Researcher: The target is a bacterial acylphosphatase, with this sequence: MGRGQDNGTSRGNEPNGNDWQWLGDAMRVEVTLTGRVQGVGFRGFAQRHAMSLGLRGWVRNRYDGAVEVVAEGERYKLERFIALLREGPPWARVDDVEVRWSEYRGEFASFGVRG

The starting minibinder is: PPPPFEEYSREVKAELDRIANGTYPIAGDPSLPPELRRRANRILANLPAMTPDEIRARYAALVRDVEAFRRRQ

Predicted structure:
Amino acid sequence: MGRGQDNGTSRGNEPNGNDWQWLGDAMRVEVTLTGRVQGVGFRGFAQRHAMSLGLRGWVRNRYDGAVEVVAEGERYKLERFIALLREGPPWARVDDVEVRWSEYRGEFASFGVRG
Amino acid sequence: PPPPFEEYSREVKAELDRIANGTYPIAGDPSLPPELRRRANRILANLPAMTPDEIRARYAALVRDVEAFRRRQ
């Protein structure tokens, strides 16, 4: 459990360097967002919310106009993150959200913005 | 009220995108004083209700104050 959020606590609870190891349900998700999603602050929006939820991964603008997100972390937090992405920042209009779930890989140390 | 976002020029949209992407990290930075984070959140919450000139001015002031705080650390 973790908290600061990383758990200085009694053992049985939750998070810290490997915040996911003791929850047992860490996952990976790849999300593709289409609509008016570029040029509206989406990358900053995604990064801020991912960091707030303790998720790791990245967000980028694709050349075809989509926003692509890859994230890893606790399944429950990923579900909340996807709901936030469907809403988007104020000027966004999210027309479609494609979600692909897969096994946690431990690939990322932080949540970054790529190109 | 400001015009619909779609009516802004490409150059204005790009500027607003940069401002929003720069403001979100400030709003979420626990190392910054709460007052600076609250100012960032107010910009973000009011983006649709402000003109580009108003947004630019508030962001410039926020960035200046964040930089001043960091220099004193």

Modeller: All the structures and binding effects we discuss are computed, not measured.

Researcher: What happens with Ile55Asp? Ile55, in the binder's third helix, rests against the target's Trp91.

Modeller: The variant ranks far worse than the starting design, which remains our reference. The binder can no longer be placed reliably on the target. A likely reason is that aspartate gives up nonpolar contact with the tryptophan ring and brings a charge that is costly to shield from water.

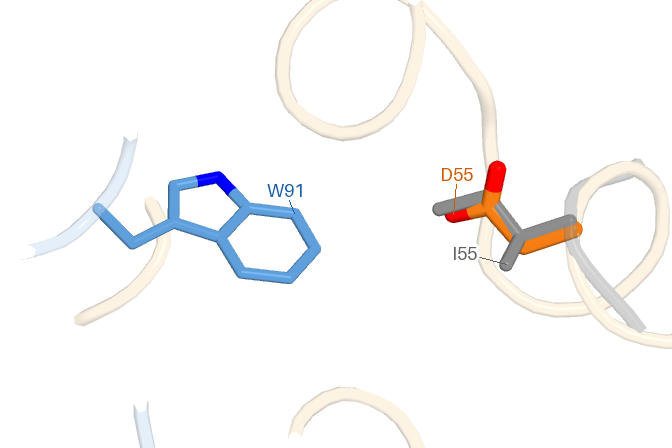
Ile55Asp is shown beside the target's Trp91, with the variant laid onto the earlier pose, the old side chain gray, the new one orange and the target residue blue. Throughout, dashed lines are the polar contacts of just the one model drawn; a bond that most other predictions lack is treated as absent in the text.

Researcher: In the binder's second helix, Asn41 hydrogen-bonds to the target's Arg48. What does Asn41Ile do?

Modeller: Predicted affinity is lower. Ile41 finds no lasting partner, and the binder's Phe5 also loses touch with the target's Arg36. Isoleucine's side chain cannot accept a hydrogen bond from arginine, which probably accounts for the decline.

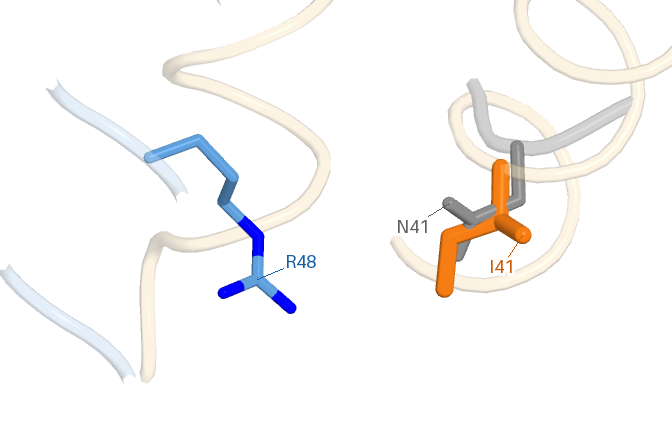
Asn41Ile is shown with the target's Arg48.

Researcher: And Asn41Glu, replacing that same hydrogen-bonding amide with an acid?

Modeller: The modelled interface improves, and this variant becomes the reference. Glu41 forms a salt bridge with the target's Arg48. Pairing opposite charges plausibly helps in this design, though that does not mean the position requires a charge.

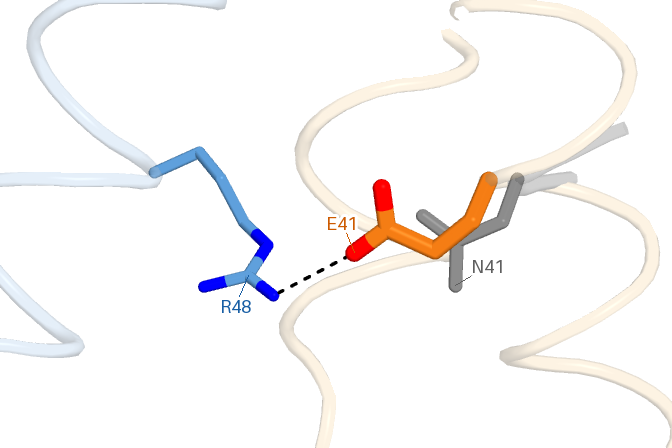
Asn41Glu appears next to the target's Arg48.

Researcher: How about Phe5Tyr/Ile55Glu? Phe5, in the binder's opening loop, touches the target's Arg36, Val40 and Trp91, and Ile55 meets that same tryptophan.

Modeller: The pair ranks far lower, and no dependable binding arrangement emerges. The changes cannot be separated here. Still, aspartate alone at position 55 has a similar effect, so an acid beside the target's Trp91 is a reasonable suspect. The effect of tyrosine by itself is unknown.

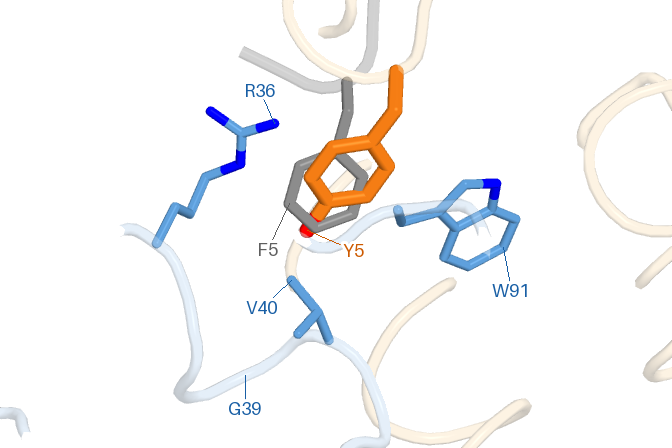
The Phe5Tyr change is drawn with the target's Arg36, Gly39, Val40 and Trp91.

Researcher: Take Pro25Ala/Glu41Asp. Pro25, in the binder's first helix, has no consistent contact with the target, while Glu41 holds the salt bridge to the target's Arg48.

Modeller: The predicted effect is strongly positive, and both changes enter the reference. Asp41 keeps the salt bridge and Ala25 still has no regular partner, so the contacts do not explain the gain. Alanine generally suits a helix better than proline, and the shorter acid may lose less freedom on pairing, but neither change can be credited alone.

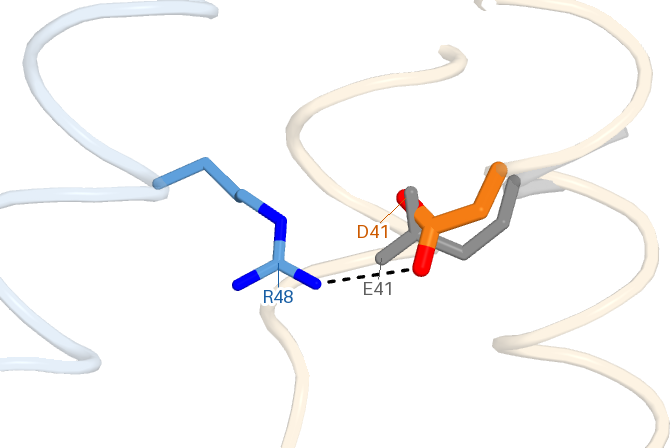
The Glu41Asp change is shown with the target's Arg48.

Researcher: What if the binder's Ile55, lying against the target's Trp91, becomes aromatic through Ile55Phe?

Modeller: That ranks worse. Phe55 still meets Trp91, and the binder's Asn21 and Leu47 pick up packing against the target's Gly44 and Pro90, respectively. These contacts offer no explanation for the decline. Perhaps the larger, flat ring fits the space less well than isoleucine.

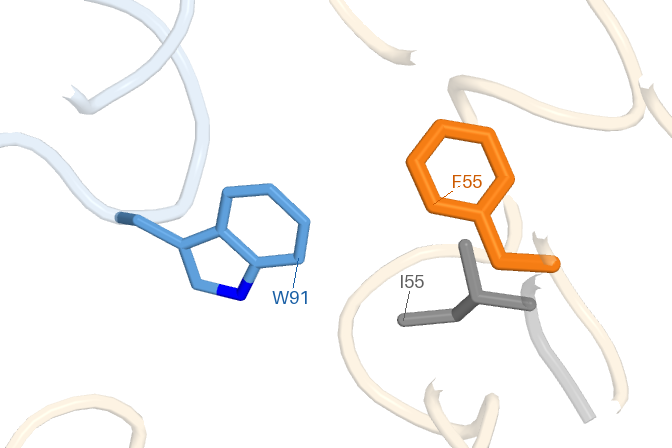
Ile55Phe is drawn beside the target's Trp91.

Researcher: Gly28, in the binder's first helix, only grazes Arg48 and Met51 on a target helix. How does Gly28Glu fare?

Modeller: The modelled interface deteriorates sharply. Glu28 lies against both residues but forms no salt bridge with the arginine. Glycine may allow the helices to approach closely, whereas glutamate would crowd the gap with an unpaired charge.

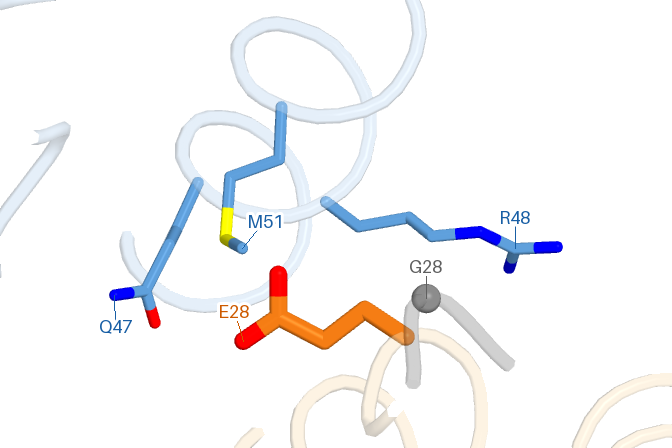
Gly28Glu is shown with the target's Gln47, Arg48 and Met51.

Researcher: What about Pro48Lys? The binder's Pro48, in its second helix, contacts the target's Pro90.

Modeller: It ranks higher, so Lys48 joins the reference. The lysine keeps the contact with Pro90, and the binder's neighbouring Leu47 now reaches that proline too. No new salt bridge appears. Possibly removing proline lets the helix settle more comfortably, while lysine's hydrocarbon stem preserves the packing.

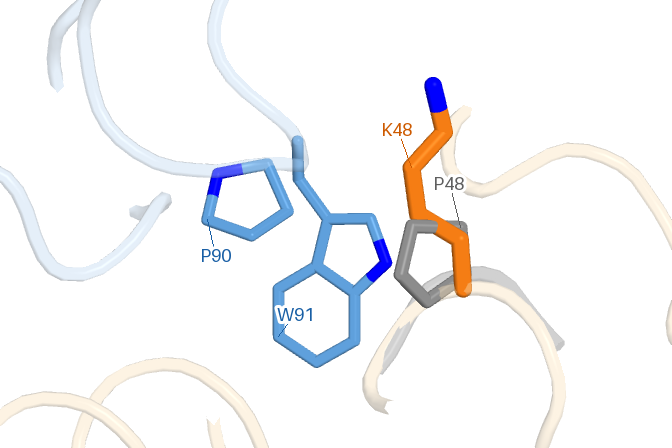
Pro48Lys appears with the target's Pro90 and Trp91.

Researcher: In the same binder helix, Leu44 just brushes the target's Pro90. What comes of Leu44Glu?

Modeller: The predicted effect is negative. Glu44 makes fuller contact with Pro90, while a contact the reference has between the binder's Ala27 and the target's Arg48 disappears. A proline ring offers a carboxylate no polar partner, so the closer approach may cost more than it returns.

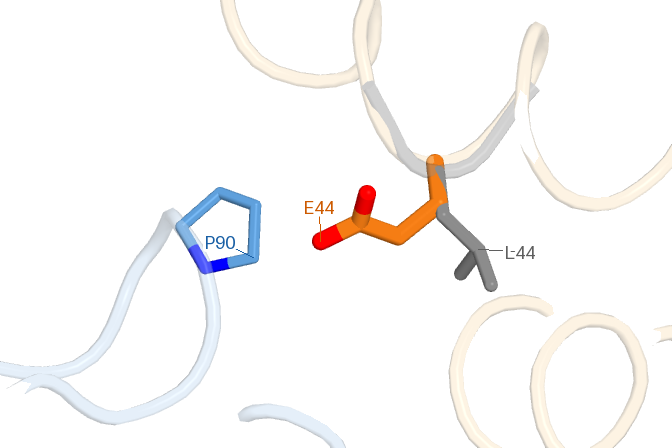
Leu44Glu is shown beside the target's Pro90.

Researcher: And Phe5Asp? In the current reference, the binder's Phe5 sits against the target's Val40 and Trp91.

Modeller: This variant ranks lower. Asp5 makes no persistent contact, and the binder's Ala27 again parts from the target's Arg48. A small, charged side chain presumably cannot cover the nonpolar patch as the phenyl ring does.

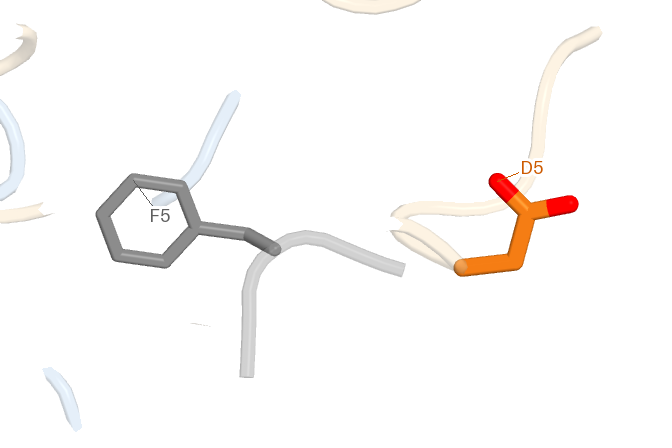
Phe5Asp is shown with the old binder laid onto the new pose and no target residue near enough to draw.

Researcher: Tyr24, in the binder's first helix, touches the target's Gly44, Phe45, Arg48 and Pro89. What does Tyr24Trp give?

Modeller: Much lower predicted affinity. Trp24 retains the contacts along the target helix but misses Pro89, and the binder's Ala27 loses the target's Arg48. The site seems to suit tyrosine's shape, with the bulkier indole unable to sit the same way.

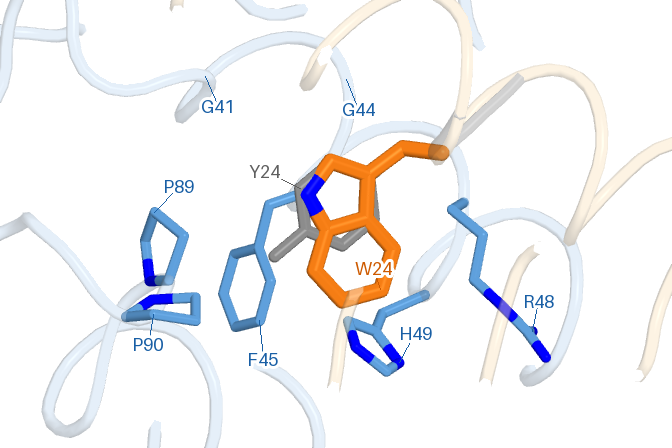
Tyr24Trp is drawn among target residues including Gly44, Phe45, Arg48 and Pro89.

Researcher: How does Asp41Tyr compare, given the salt bridge from the binder's Asp41 to the target's Arg48?

Modeller: It ranks far worse. Tyr41 both hydrogen-bonds to Arg48 and lies against it. Elsewhere, the binder's Ala27 loses that arginine, and its Phe5 regains the target's Arg36. A hydrogen bond is apparently not enough, and the large ring may disturb how Arg48 fits against the binder.

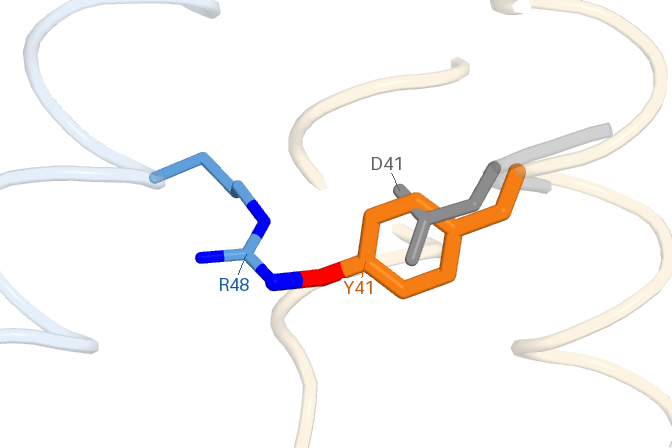
Asp41Tyr is shown with the target's Arg48.

Researcher: And Asp41Asn, which swaps that salt-bridging acid for the original amide?

Modeller: The ranking is essentially unchanged, and the reference keeps Asp41. Asn41 hydrogen-bonds to the target's Arg48, so a small polar group seems sufficient in this background. That hints that Pro25Ala matters in the earlier paired gain, without proving it. The binder's Ala27 loses its Arg48 contact here too, making that loss a poor explanation for other declines.

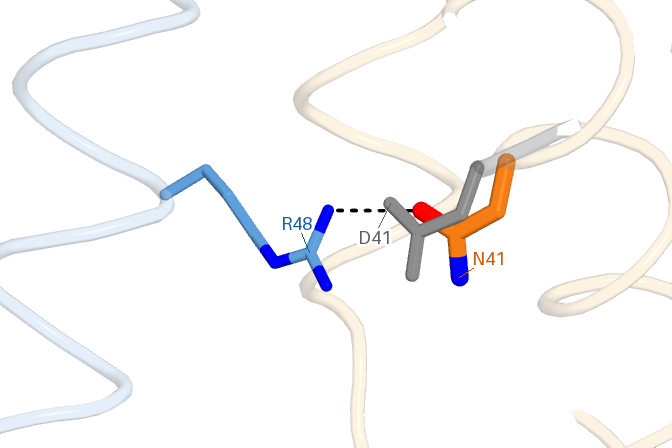
Asp41Asn appears beside the target's Arg48.

Researcher: Consider Asp17Ser/Leu47Trp. Asp17, in the binder's first helix, touches the target's Gly39 and hydrogen-bonds to the backbone of Val40 and Gly41 in the same loop. The binder's Leu47 rests on the target's Pro90 and Trp91.

Modeller: The predicted effect is strongly negative. Ser17 still touches Gly39 but lacks the backbone hydrogen bonds, while Trp47 keeps leucine's partners. The target's Trp91 gains the binder's Tyr8 and Lys48 as neighbours and loses Ile55, and the binder's Phe5 picks up the target's Arg36. The missing hydrogen bonds, the rearranged packing or both could be responsible.

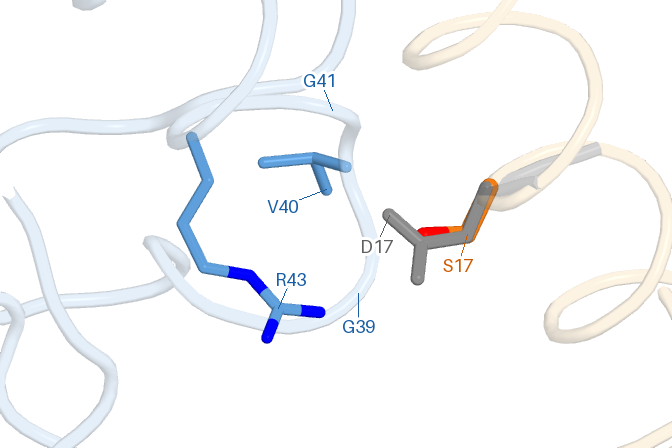
The Asp17Ser change is drawn with the target's Gly39, Val40, Gly41 and Arg43.

Researcher: What about Tyr24Trp/Ile55Val? The binder's Tyr24 spans the target's Gly44, Phe45, Arg48 and Pro89, and its Ile55 meets the target's Trp91.

Modeller: Together they rank far lower. Trp24 again misses Pro89, Val55 has no stable contact, and the binder's Ala27 loses the target's Arg48. Valine may be too short to reach Trp91, but Tyr24Trp alone already causes a large drop, so valine's share is unclear.

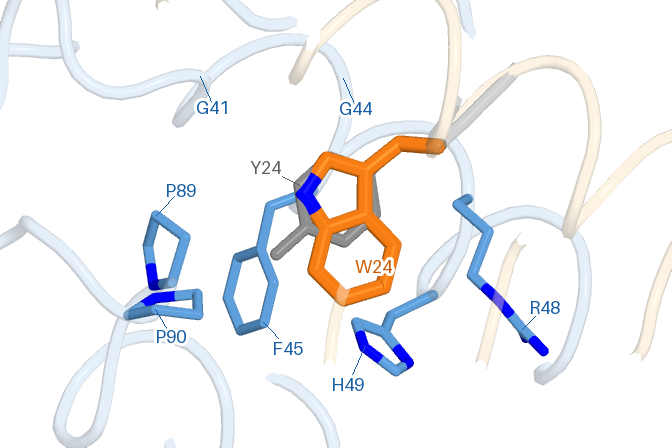
The Tyr24Trp change of this pair is shown with target residues including Gly44, Phe45, Arg48 and Pro89.

Researcher: And Leu16His/Leu47Ala? Leu16, in the binder's first helix, contacts the target's Trp91, while the binder's Leu47 contacts that tryptophan and the adjacent Pro90.

Modeller: The modelled interface deteriorates greatly. Both new residues keep the same partners, so the contact pattern does not reveal why. Histidine is more polar and alanine much smaller, and either could weaken the nonpolar enclosure of Trp91. The binder's Phe5 also regains the target's Arg36.

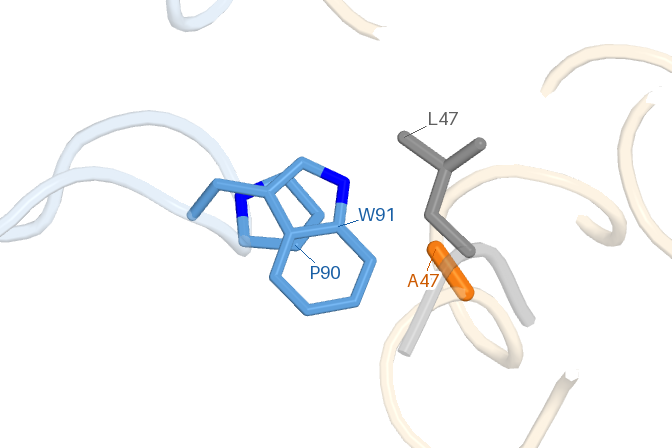
The Leu47Ala change appears with the target's Pro90 and Trp91.

Researcher: What does Asp17Arg do, where the binder's aspartate touches the target's Gly39 and bonds to the backbone of its Val40 and Gly41?

Modeller: Predicted affinity is far lower, and the binder has no trustworthy placement. Aspartate can accept hydrogen bonds from backbone NH groups, whereas arginine's long, positive side chain is a donor. It probably mismatches this loop and may also be repelled by the target's nearby Arg43.

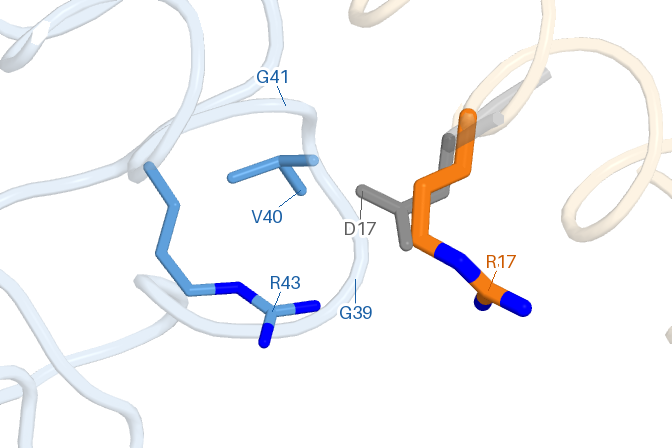
Asp17Arg is shown with the target's Gly39, Val40, Gly41 and Arg43.

Researcher: Which design is best overall?

Modeller: The one carrying Pro25Ala/Asn41Asp/Pro48Lys. It ranks far better than the start, and its interface is predicted with confidence. Its sequence is: PPPPFEEYSREVKAELDRIANGTYAIAGDPSLPPELRRRADRILANLKAMTPDEIRARYAALVRDVEAFRRRQ

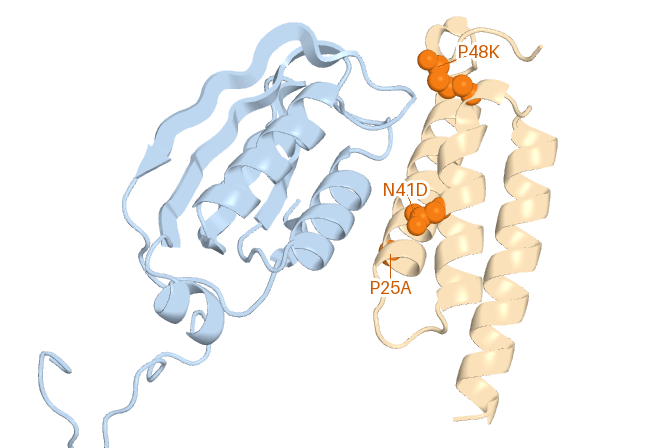
The whole final complex is shown with the target pale blue, the binder pale orange and the side chains that differ from the start as orange spheres.

Researcher: So what does this target want from a binder?

Modeller: The predictions favor nonpolar side chains around the target's Trp91, supplied by the binder's Phe5, Leu16, Leu47 and Ile55, though the evidence on the leucines comes only from paired changes. They favor tyrosine over tryptophan at binder position 24, reaching from the target helix to Pro89. Aspartate suits position 17, where it meets the backbone of the target's Val40 and Gly41, and a small hydrogen-bond acceptor, aspartate or asparagine, suits position 41 opposite the target's Arg48.

The binder's Glu6 also forms a salt bridge with the target's Arg36, and its Asn21 bonds to the backbone of the target's Gly44, but no variant probes either. The best-ranked design has helix-friendly residues in place of prolines at binder positions 25 and 48, with only the latter change assessed alone.

In the binder, the predictions argue against acids at positions 5, 28, 44 and 55, arginine at 17, isoleucine or tyrosine at 41, and larger side chains at 24 and 55. Several variants gain contacts yet rank lower, so matching the shape and polarity of each site appears to matter more than touching more of the target.